The target is a HIT family protein from the Terrabacteria group.

Target sequence: MAIVFLNKYPSLYGYVLVCPKEHREMVTGDFSPDEYLALQRVVYQIGEAVRKSVPAERVYILSLGSQQGNKHVHWHIAPLPPGVPFEDQQLAALSVNNGILDLSDEEMAAMADQIRANIEGL

Starting binder sequence: GKEELVEAYGEYYDEYIPDEAVDAFLEAIKDKGVSEEDLLDEFDKWLVRNYPGHVAAFVPDNGKFYLPNQ

The predicted pose of the binder on its target:
């Protein structure tokens, strides 16, 4: 039903995406109520795993729907670390225009392992 | 086959699927007797096992995440 992967262009450490496996372009119009709620249970479970895996003062969970050139809908789960100034929170913290972390393959693998460890308790 | 896997992930997933991944997957399973109806699910599992950025896949049948061998 869904696949979970690290954001390739992360503005925050621990930023993941949850995507339905089937191509869907309209939130909520391309889902039955049961499909949507089942997906949101997955989003909840991954949100908890991410929150436990990194120092997070807040967690942002959102979908912006589809976009030209990026039509497959997905959910962002973005942990905000402590100490981020007020003006840099929320959408500013998510924007690639405000900076992308340069994570090595080894750093990405370690983050994935940390999140997986917190999934296994579900 | 290959065209079916590429189409299944759509425009967004093309950015997150390494260019060589489909060919590498099909080579890895060529002698394993994987049916066409199982290819998509086996590819998801293969991605999770082989690419560090692919954290997990959710399998609704048993309510569990597919994780790499732990």
């Amino acid at each position: 039903m869904a696949i979970v992967f690290l954001n390739k262009y992360p503005s925050l450490y621990g930023y993941v995406l949850v995507c339905p496996k089937e191509h869907r372009e309209m939130v909520t119009g391309d889902f039955s109520p049961d499909e949507y709620l089942a997906l949101q249970r997955v989003v909840y479970q991954i949100g908890e795993a991410v929150r436990k895996s990194v120092p997070a003062e807040r967690v942002y969970i959102l979908s912006l729907g589809s976009q030209q050139g990026n039509k497959h809908v997905h959910w962002h789960i973005a942990p905000l670390p402590p100490g981020v100034p007020f003006e840099d929170q929320q959408l500013a913290a998510l924007s690639v225009n405000n900076g992308i972390l340069d994570l090595s393959d080894e750093e990405m693998a370690a983050m994935a392992d940390q999140i997986r460890a917190n999934i296994e308790g579900l | 086959g290959k065209e079916e896997l590429v189409e299944a992930y759509g425009e967004y997933y093309d950015e997150y699927i390494p260019d060589e991944a489909v060919d590498a997957f099909l080579e890895a399973i060529k002698d394993k007797g994987v049916s066409e109806e199982d290819l998509l699910d086996e590819f998801d599992k293969w991605l999770v096992r082989n690419y560090p950025g692919h954290v997990a896949a959710f399998v609704p049948d048993n309510g569990k995440f597919y994780l790499p061998n732990q």

Every structure and outcome here is computed, so each verdict reflects a predicted interface rather than an assay.

## Trial 1: E11K, A56V

Binder E11 rests against target G69, and A56, in the binder's strand, pairs backbones with target V4. E11K with A56V is predicted to strengthen binding, and the pair becomes the parent sequence that later mutations build on. K11 has no lasting contact. V56 keeps the pairing, packs against target V4 and L6, and hydrogen bonds through its backbone to target R116. Valine suits strands and offers more nonpolar surface, a plausible explanation, though neither mutation is isolated.

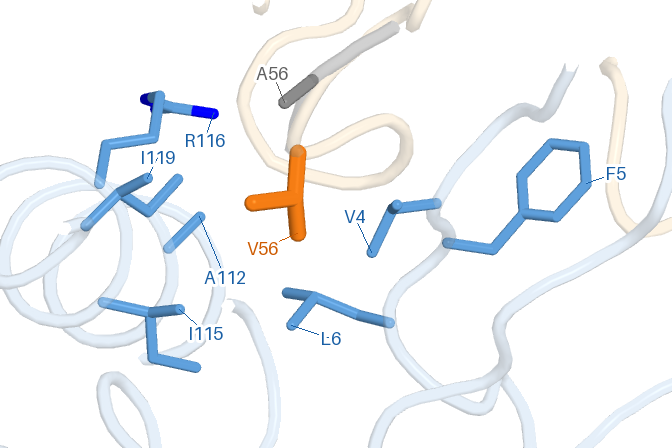
A56V near target V4, L6 and R116, with the old side chain gray, the new one orange and target residues blue. Only one of the repeated predictions is pictured each time, with dashes for its possible hydrogen bonds; the description keeps to bonds found in a majority of the models.

## Trial 2: A57G, F65Y, P68A

Binder A57 pairs with and packs against target V4, F65 lies on target V42, Q45, I46 and I119, and P68 touches target R116. These mutations yield a far looser predicted binder, so the parent sequence stays. No reliable pose emerges. Adding glycine and removing proline might make the binding segment too flexible.

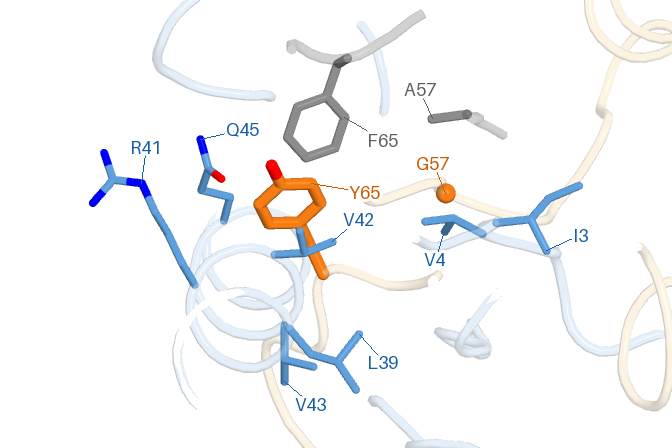
F65Y and A57G laid onto the earlier pose, near target V4, V42 and Q45.

## Trial 3: Y13F, F65Y

Binder Y13, in the first helix, contacts target I3, F5, C19 and H72, while F65 covers target V42, Q45, I46 and I119. With Y13F and F65Y, the binder is predicted to bind about as before, and neither is kept. F13 loses target I3, and Y65 trades target V42 for a hydrogen bond to Q45. Both rings survive, which probably preserves most of the packing.

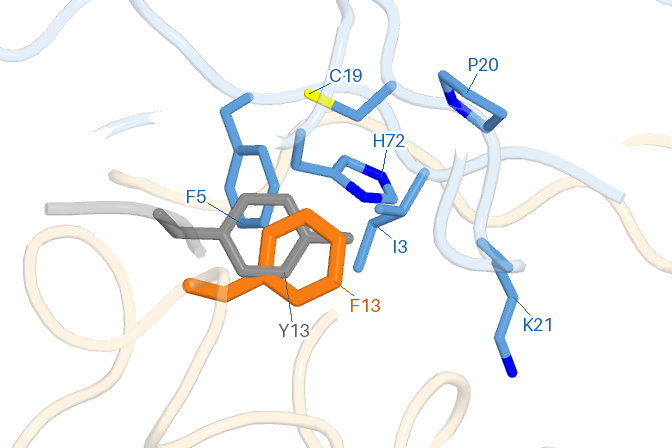
Y13F among target I3, F5, C19 and H72.

## Trial 4: Y9W, D44E, P52A

Binder Y9 grazes target I3 and K21, D44 forms a salt bridge with that lysine, and the P52 backbone hydrogen bonds to target R116. The combination sharply weakens predicted binding and is dropped. The model cannot place the binder with confidence, so contacts cannot identify the culprit.

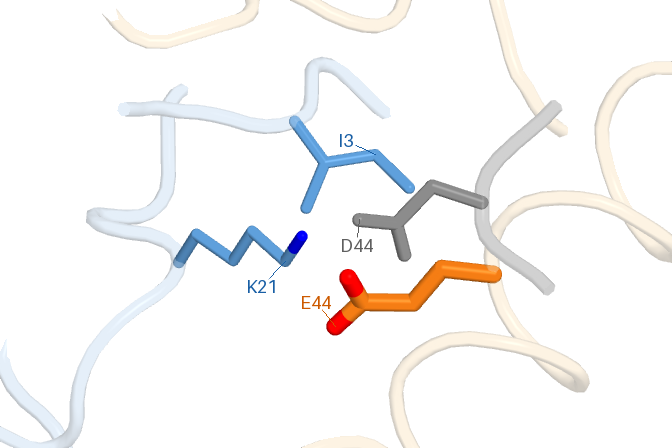
D44E beside target I3 and K21.

## Trial 5: D41Y, P52D, L67I

Binder D41 has no stable contact, P52 makes its backbone bond to target R116, and L67 touches target R116 and L122. These mutations yield a much looser predicted binder and are discarded. Again there is no trustworthy pose. This trial and the previous one both replace P52, which may help shape its loop, but other mutations accompany it each time.

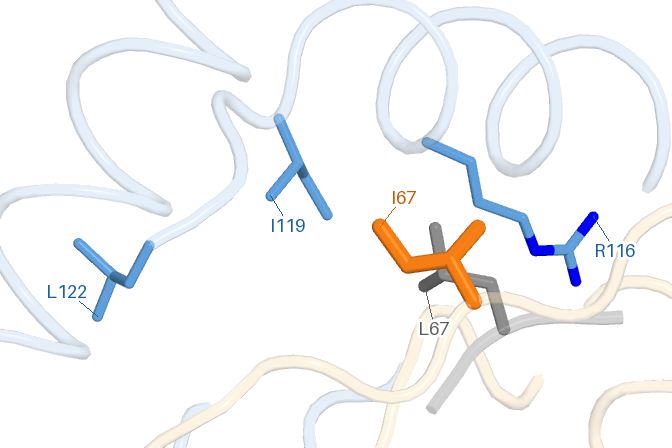
L67I near target R116, I119 and L122.

## Trial 6: D44E, H54S

Binder D44 packs against and salt bridges to target K21, and H54 pairs backbones with target L6. Carrying D44E and H54S, the binder is expected to bind less readily, so the parent sequence stands. E44 keeps the salt bridge without the packing, and S54 keeps the backbone bond. A longer, floppier acid or a smaller residue at 54 could each fit less snugly.

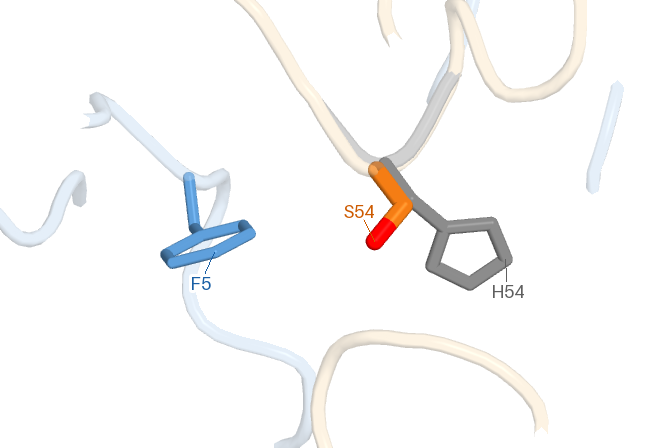
H54S beside target F5.

## Trial 7: H54Y

Binder H54 contributes only its backbone bond to target L6. H54Y strengthens predicted binding and joins the parent sequence. Y54 keeps that bond, lies against target K8 and hydrogen bonds to target D105. The gain belongs to this mutation, probably because tyrosine offers both a ring for the lysine's hydrocarbon stem and a hydroxyl that reaches the aspartate.

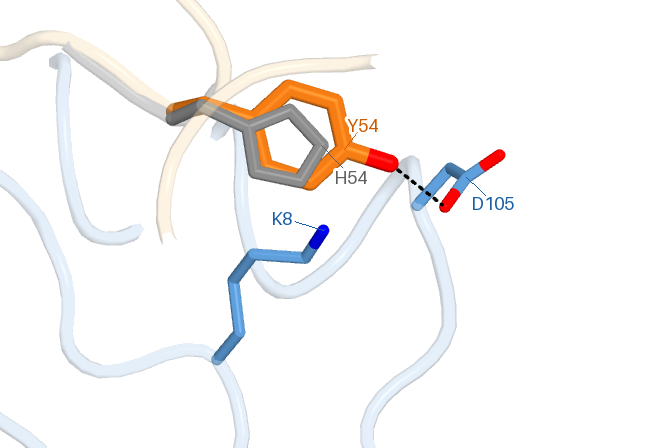
H54Y with target K8 and D105.

## Trial 8: Y12D, L67F

Binder Y12 rests on target H23 and H72, and L67 on target R116 and I119. Y12D with L67F yields a looser predicted binder and is not kept. D12 hydrogen bonds to target H23 and still touches H72, while F67 keeps the leucine's partners. Losing a broad ring against the histidines is a plausible cost, though the mutations are not separated.

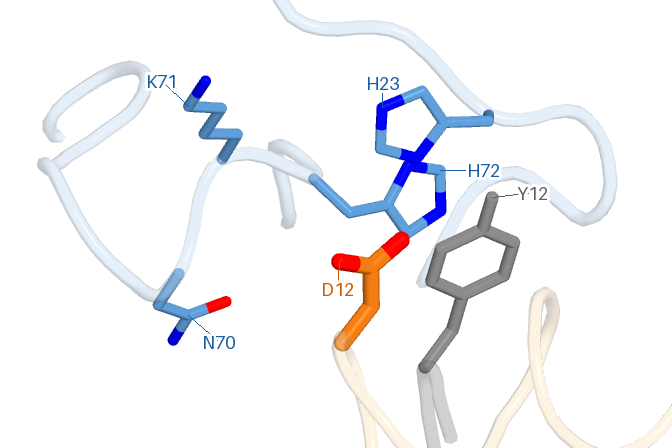
Y12D near target H23, N70 and H72.

## Trial 9: Y12D, G53A

Binder Y12 again starts against target H23 and H72, and loop residue G53 only brushes target L6, M108 and A109. With both mutated, the binder is predicted to bind less readily, and the pair is dropped. D12 repeats its hydrogen bond to target H23, and A53 meets target A109. That bond may be a poor substitute for aromatic packing, but the alanine could also be responsible.

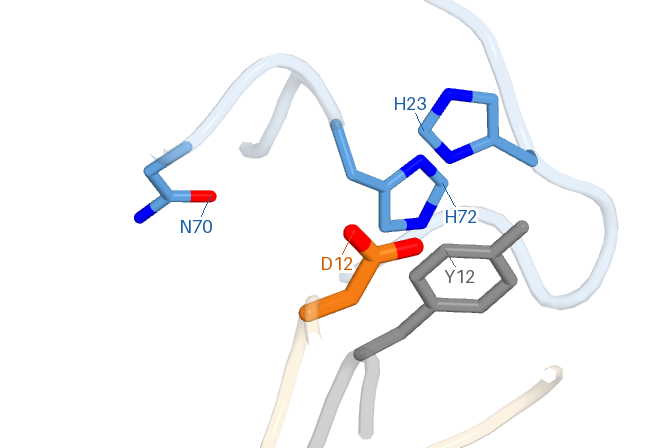
Y12D alongside target H23, N70 and H72.

## Trial 10: G53A

Binder G53 sits at the fringe of target L6, M108 and A109. G53A alone weakens predicted binding, so the parent sequence keeps glycine. The new methyl packs against helical target residues M108 and A109, while binder Y9 loses a hydrogen bond to target K21. The local contacts do not explain the decline, which also means the previous result cannot be pinned on Y12D.

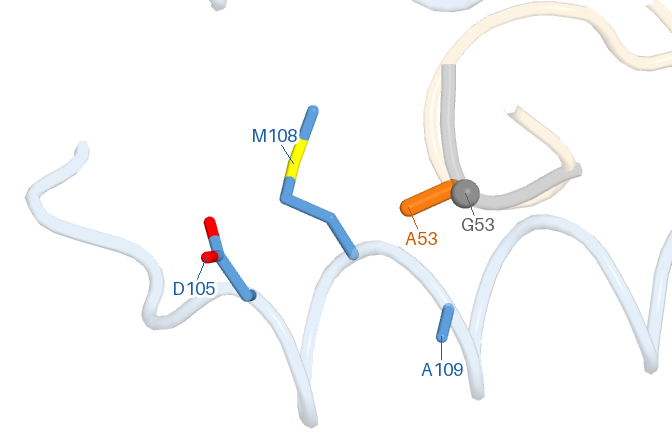
G53A facing target D105, M108 and A109.

## Trial 11: P60G

Binder P60, just past the strand, makes only glancing contact with target M1. P60G yields a looser predicted binder and is set aside. G60 is equally marginal, and binder Y12 loses target H23. Proline may matter here by stiffening the loop, something glycine cannot do.

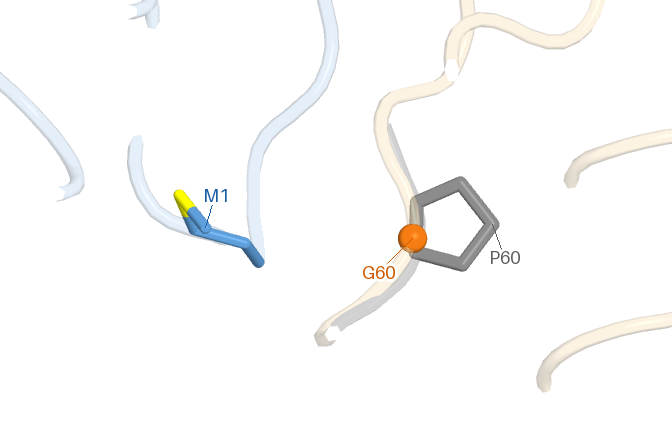
P60G next to target M1.

## Trial 12: Y9H, Y54L, A57G

Binder Y9 hydrogen bonds to and packs against target K21, Y54 engages target L6, K8 and D105, and A57 lies on target V4. The mutated binder is expected to bind less readily and is not carried forward. H9 loses steady contact, L54 touches target F5 and K8 but cannot hydrogen bond to D105, and G57 retains only backbone pairing. Any of these losses could contribute.

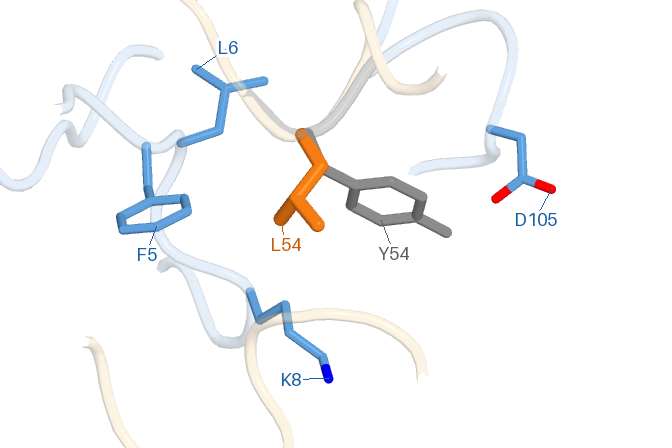
Y54L among target F5, L6, K8 and D105.

## Trial 13: D44L, F65Y, L67F

Binder D44 touches target I3 and salt bridges to K21, F65 lies on target Q45, I46 and I119, and L67 on target R116 and I119. Together the mutations strengthen predicted binding, and all enter the parent sequence. L44 packs against target I3 and K21, and binder D61 now salt bridges to that lysine. Y65 adds a hydrogen bond to target Q45, and F67 extends to target E120. Better nonpolar coverage with the charge pairing supplied elsewhere may explain it, but no mutation can take sole credit.

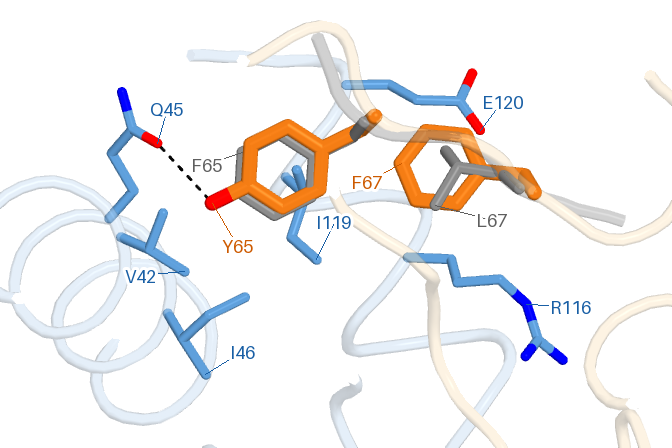
F65Y and L67F against target Q45, I46, R116, I119 and E120.

## Trial 14: F58I, P60Y, D61L

Binder F58 covers target I3 and K21, P60 skims target M1, and D61 bonds to the M1 backbone and salt bridges to target K21. These mutations yield a far looser predicted binder and are rejected. All the new side chains gather on target M1, with L61 also touching target A38. That nonpolar contact apparently cannot make up for the lost ring packing and polar bonds.

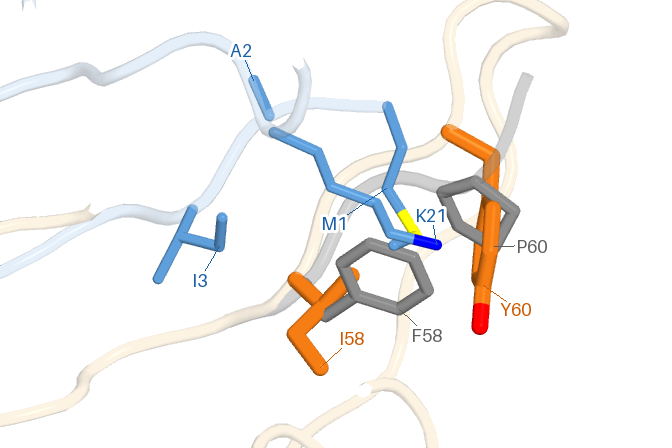
F58I and P60Y around target M1, I3 and K21.

## Trial 15: Y13M, E15Y, V48A

Binder Y13 packs against target F5 and C19, E15 touches target Y9 and bonds through its backbone to target K8, and V48 grazes target I3. With these mutations the binder is predicted to bind less readily, leaving the parent sequence in place. M13 touches target F5 and H72, Y15 makes only faint contacts, and A48 has no lasting one. Losing the ring at 13 or the backbone bond at 15 may be the cost.

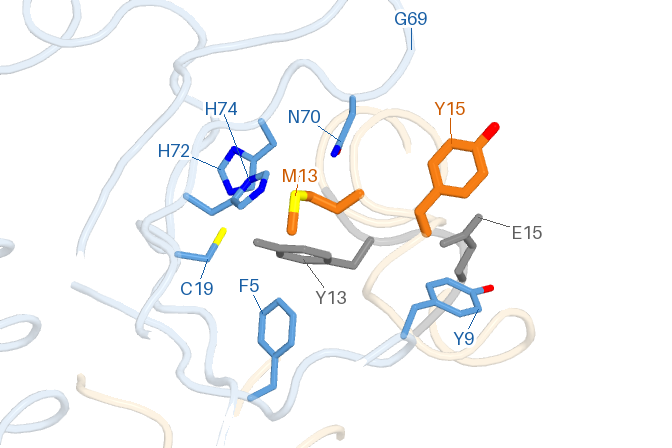
Y13M and E15Y near target F5, Y9, C19 and H72.

## Trial 16: L44E, V48I, F67Y

Binder L44 lies on target I3 and K21, V48 is just within reach of that isoleucine, and F67 covers target R116, I119 and E120. The set greatly weakens predicted binding and is discarded. No dependable pose is available. A charge beside target I3 may be unwelcome, although glutamate at 44 has only been tried with other mutations.

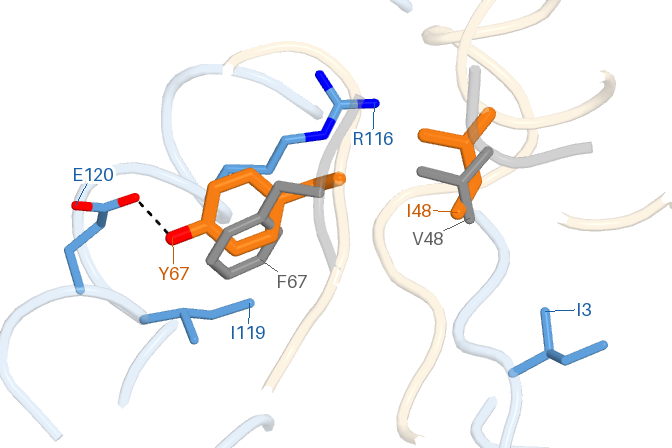
F67Y and V48I with target I3, R116, I119 and E120.

## Trial 17: D61V

Binder D61 hydrogen bonds to the backbone of target M1 and salt bridges to target K21. D61V yields a looser predicted binder, so the aspartate stays. V61 makes neither bond and only brushes target M1. Since this mutation stands alone, it is good evidence that the carboxylate is useful here.

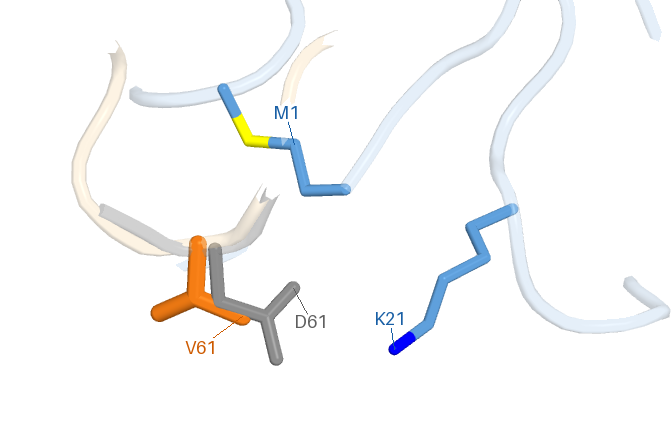
D61V near target M1 and K21.

## Trial 18: Y13F, Y16F, G53A

Binder Y13 touches target F5 and C19. Y16 packs against target F5, N7, K8 and L17, hydrogen bonding to N7 and the K8 backbone, and G53 skirts target L6, M108, A109 and A112. With these mutations the binder is predicted to bind more readily, and all are kept. F13 contacts target I3, F5 and H72, F16 shifts onto target F5, L17, C19 and H74, and A53 meets target M108 and A109. Shedding hydroxyls may let the rings settle into this largely nonpolar patch. Credit remains uncertain, since Y16F is never isolated and G53A alone was unfavorable in an earlier parent sequence.

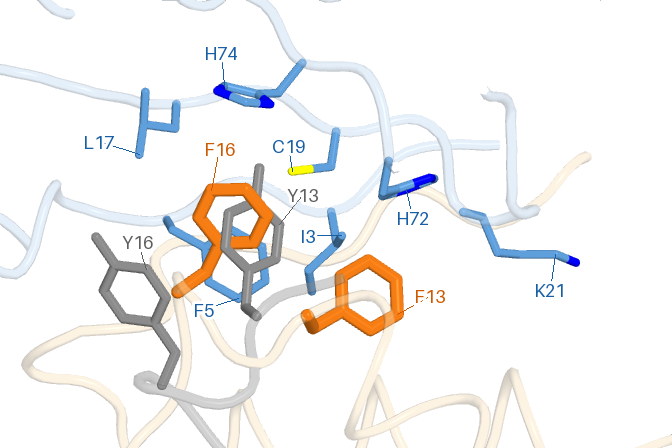
Y16F and Y13F among target I3, F5, L17, C19, H72 and H74.

## The final design

Trial 18 gives the best design, with a confidently modelled interface and far better predicted binding than the start. It carries E11K, Y13F, Y16F, D44L, G53A, H54Y, A56V, F65Y and L67F.

Final binder sequence: GKEELVEAYGKYFDEFIPDEAVDAFLEAIKDKGVSEEDLLDEFLKWLVRNYPAYVVAFVPDNGKYYFPNQ

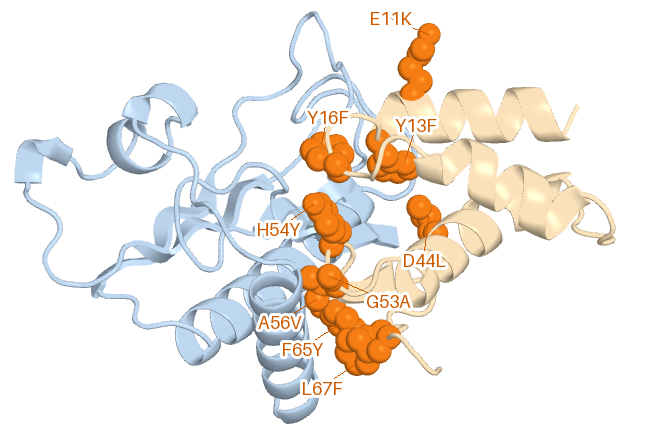
The final complex, with the target pale blue, the binder pale orange and side chains that differ from the start as orange spheres.

## What this target wants

The predictions favor a binder segment, residues 54 to 59, that pairs backbones with the target's first strand from M1 to L6. They favor tyrosine at binder 54 beside target K8, and nonpolar V55, V56, F58 and V59 along the strand.

Around target I3, F5 and the nearby histidines, the favored designs place aromatic rings at binder 12, 13 and 16. Binder Y65 and F67 cover the target helices at Q45, I46, R116 and I119. Target K21 appears to want both packing, from binder L44 and F58, and an acidic partner such as D61.

The predictions argue most directly against replacing binder D61 with a nonpolar residue or P60 with glycine. Acids at binder 12 or 44, glycine at 57 and loss of P52 are more tentative warnings: introducing them always accompanied poorer predictions, but never as a lone mutation. Extra contact alone is no guarantee, as G53A shows.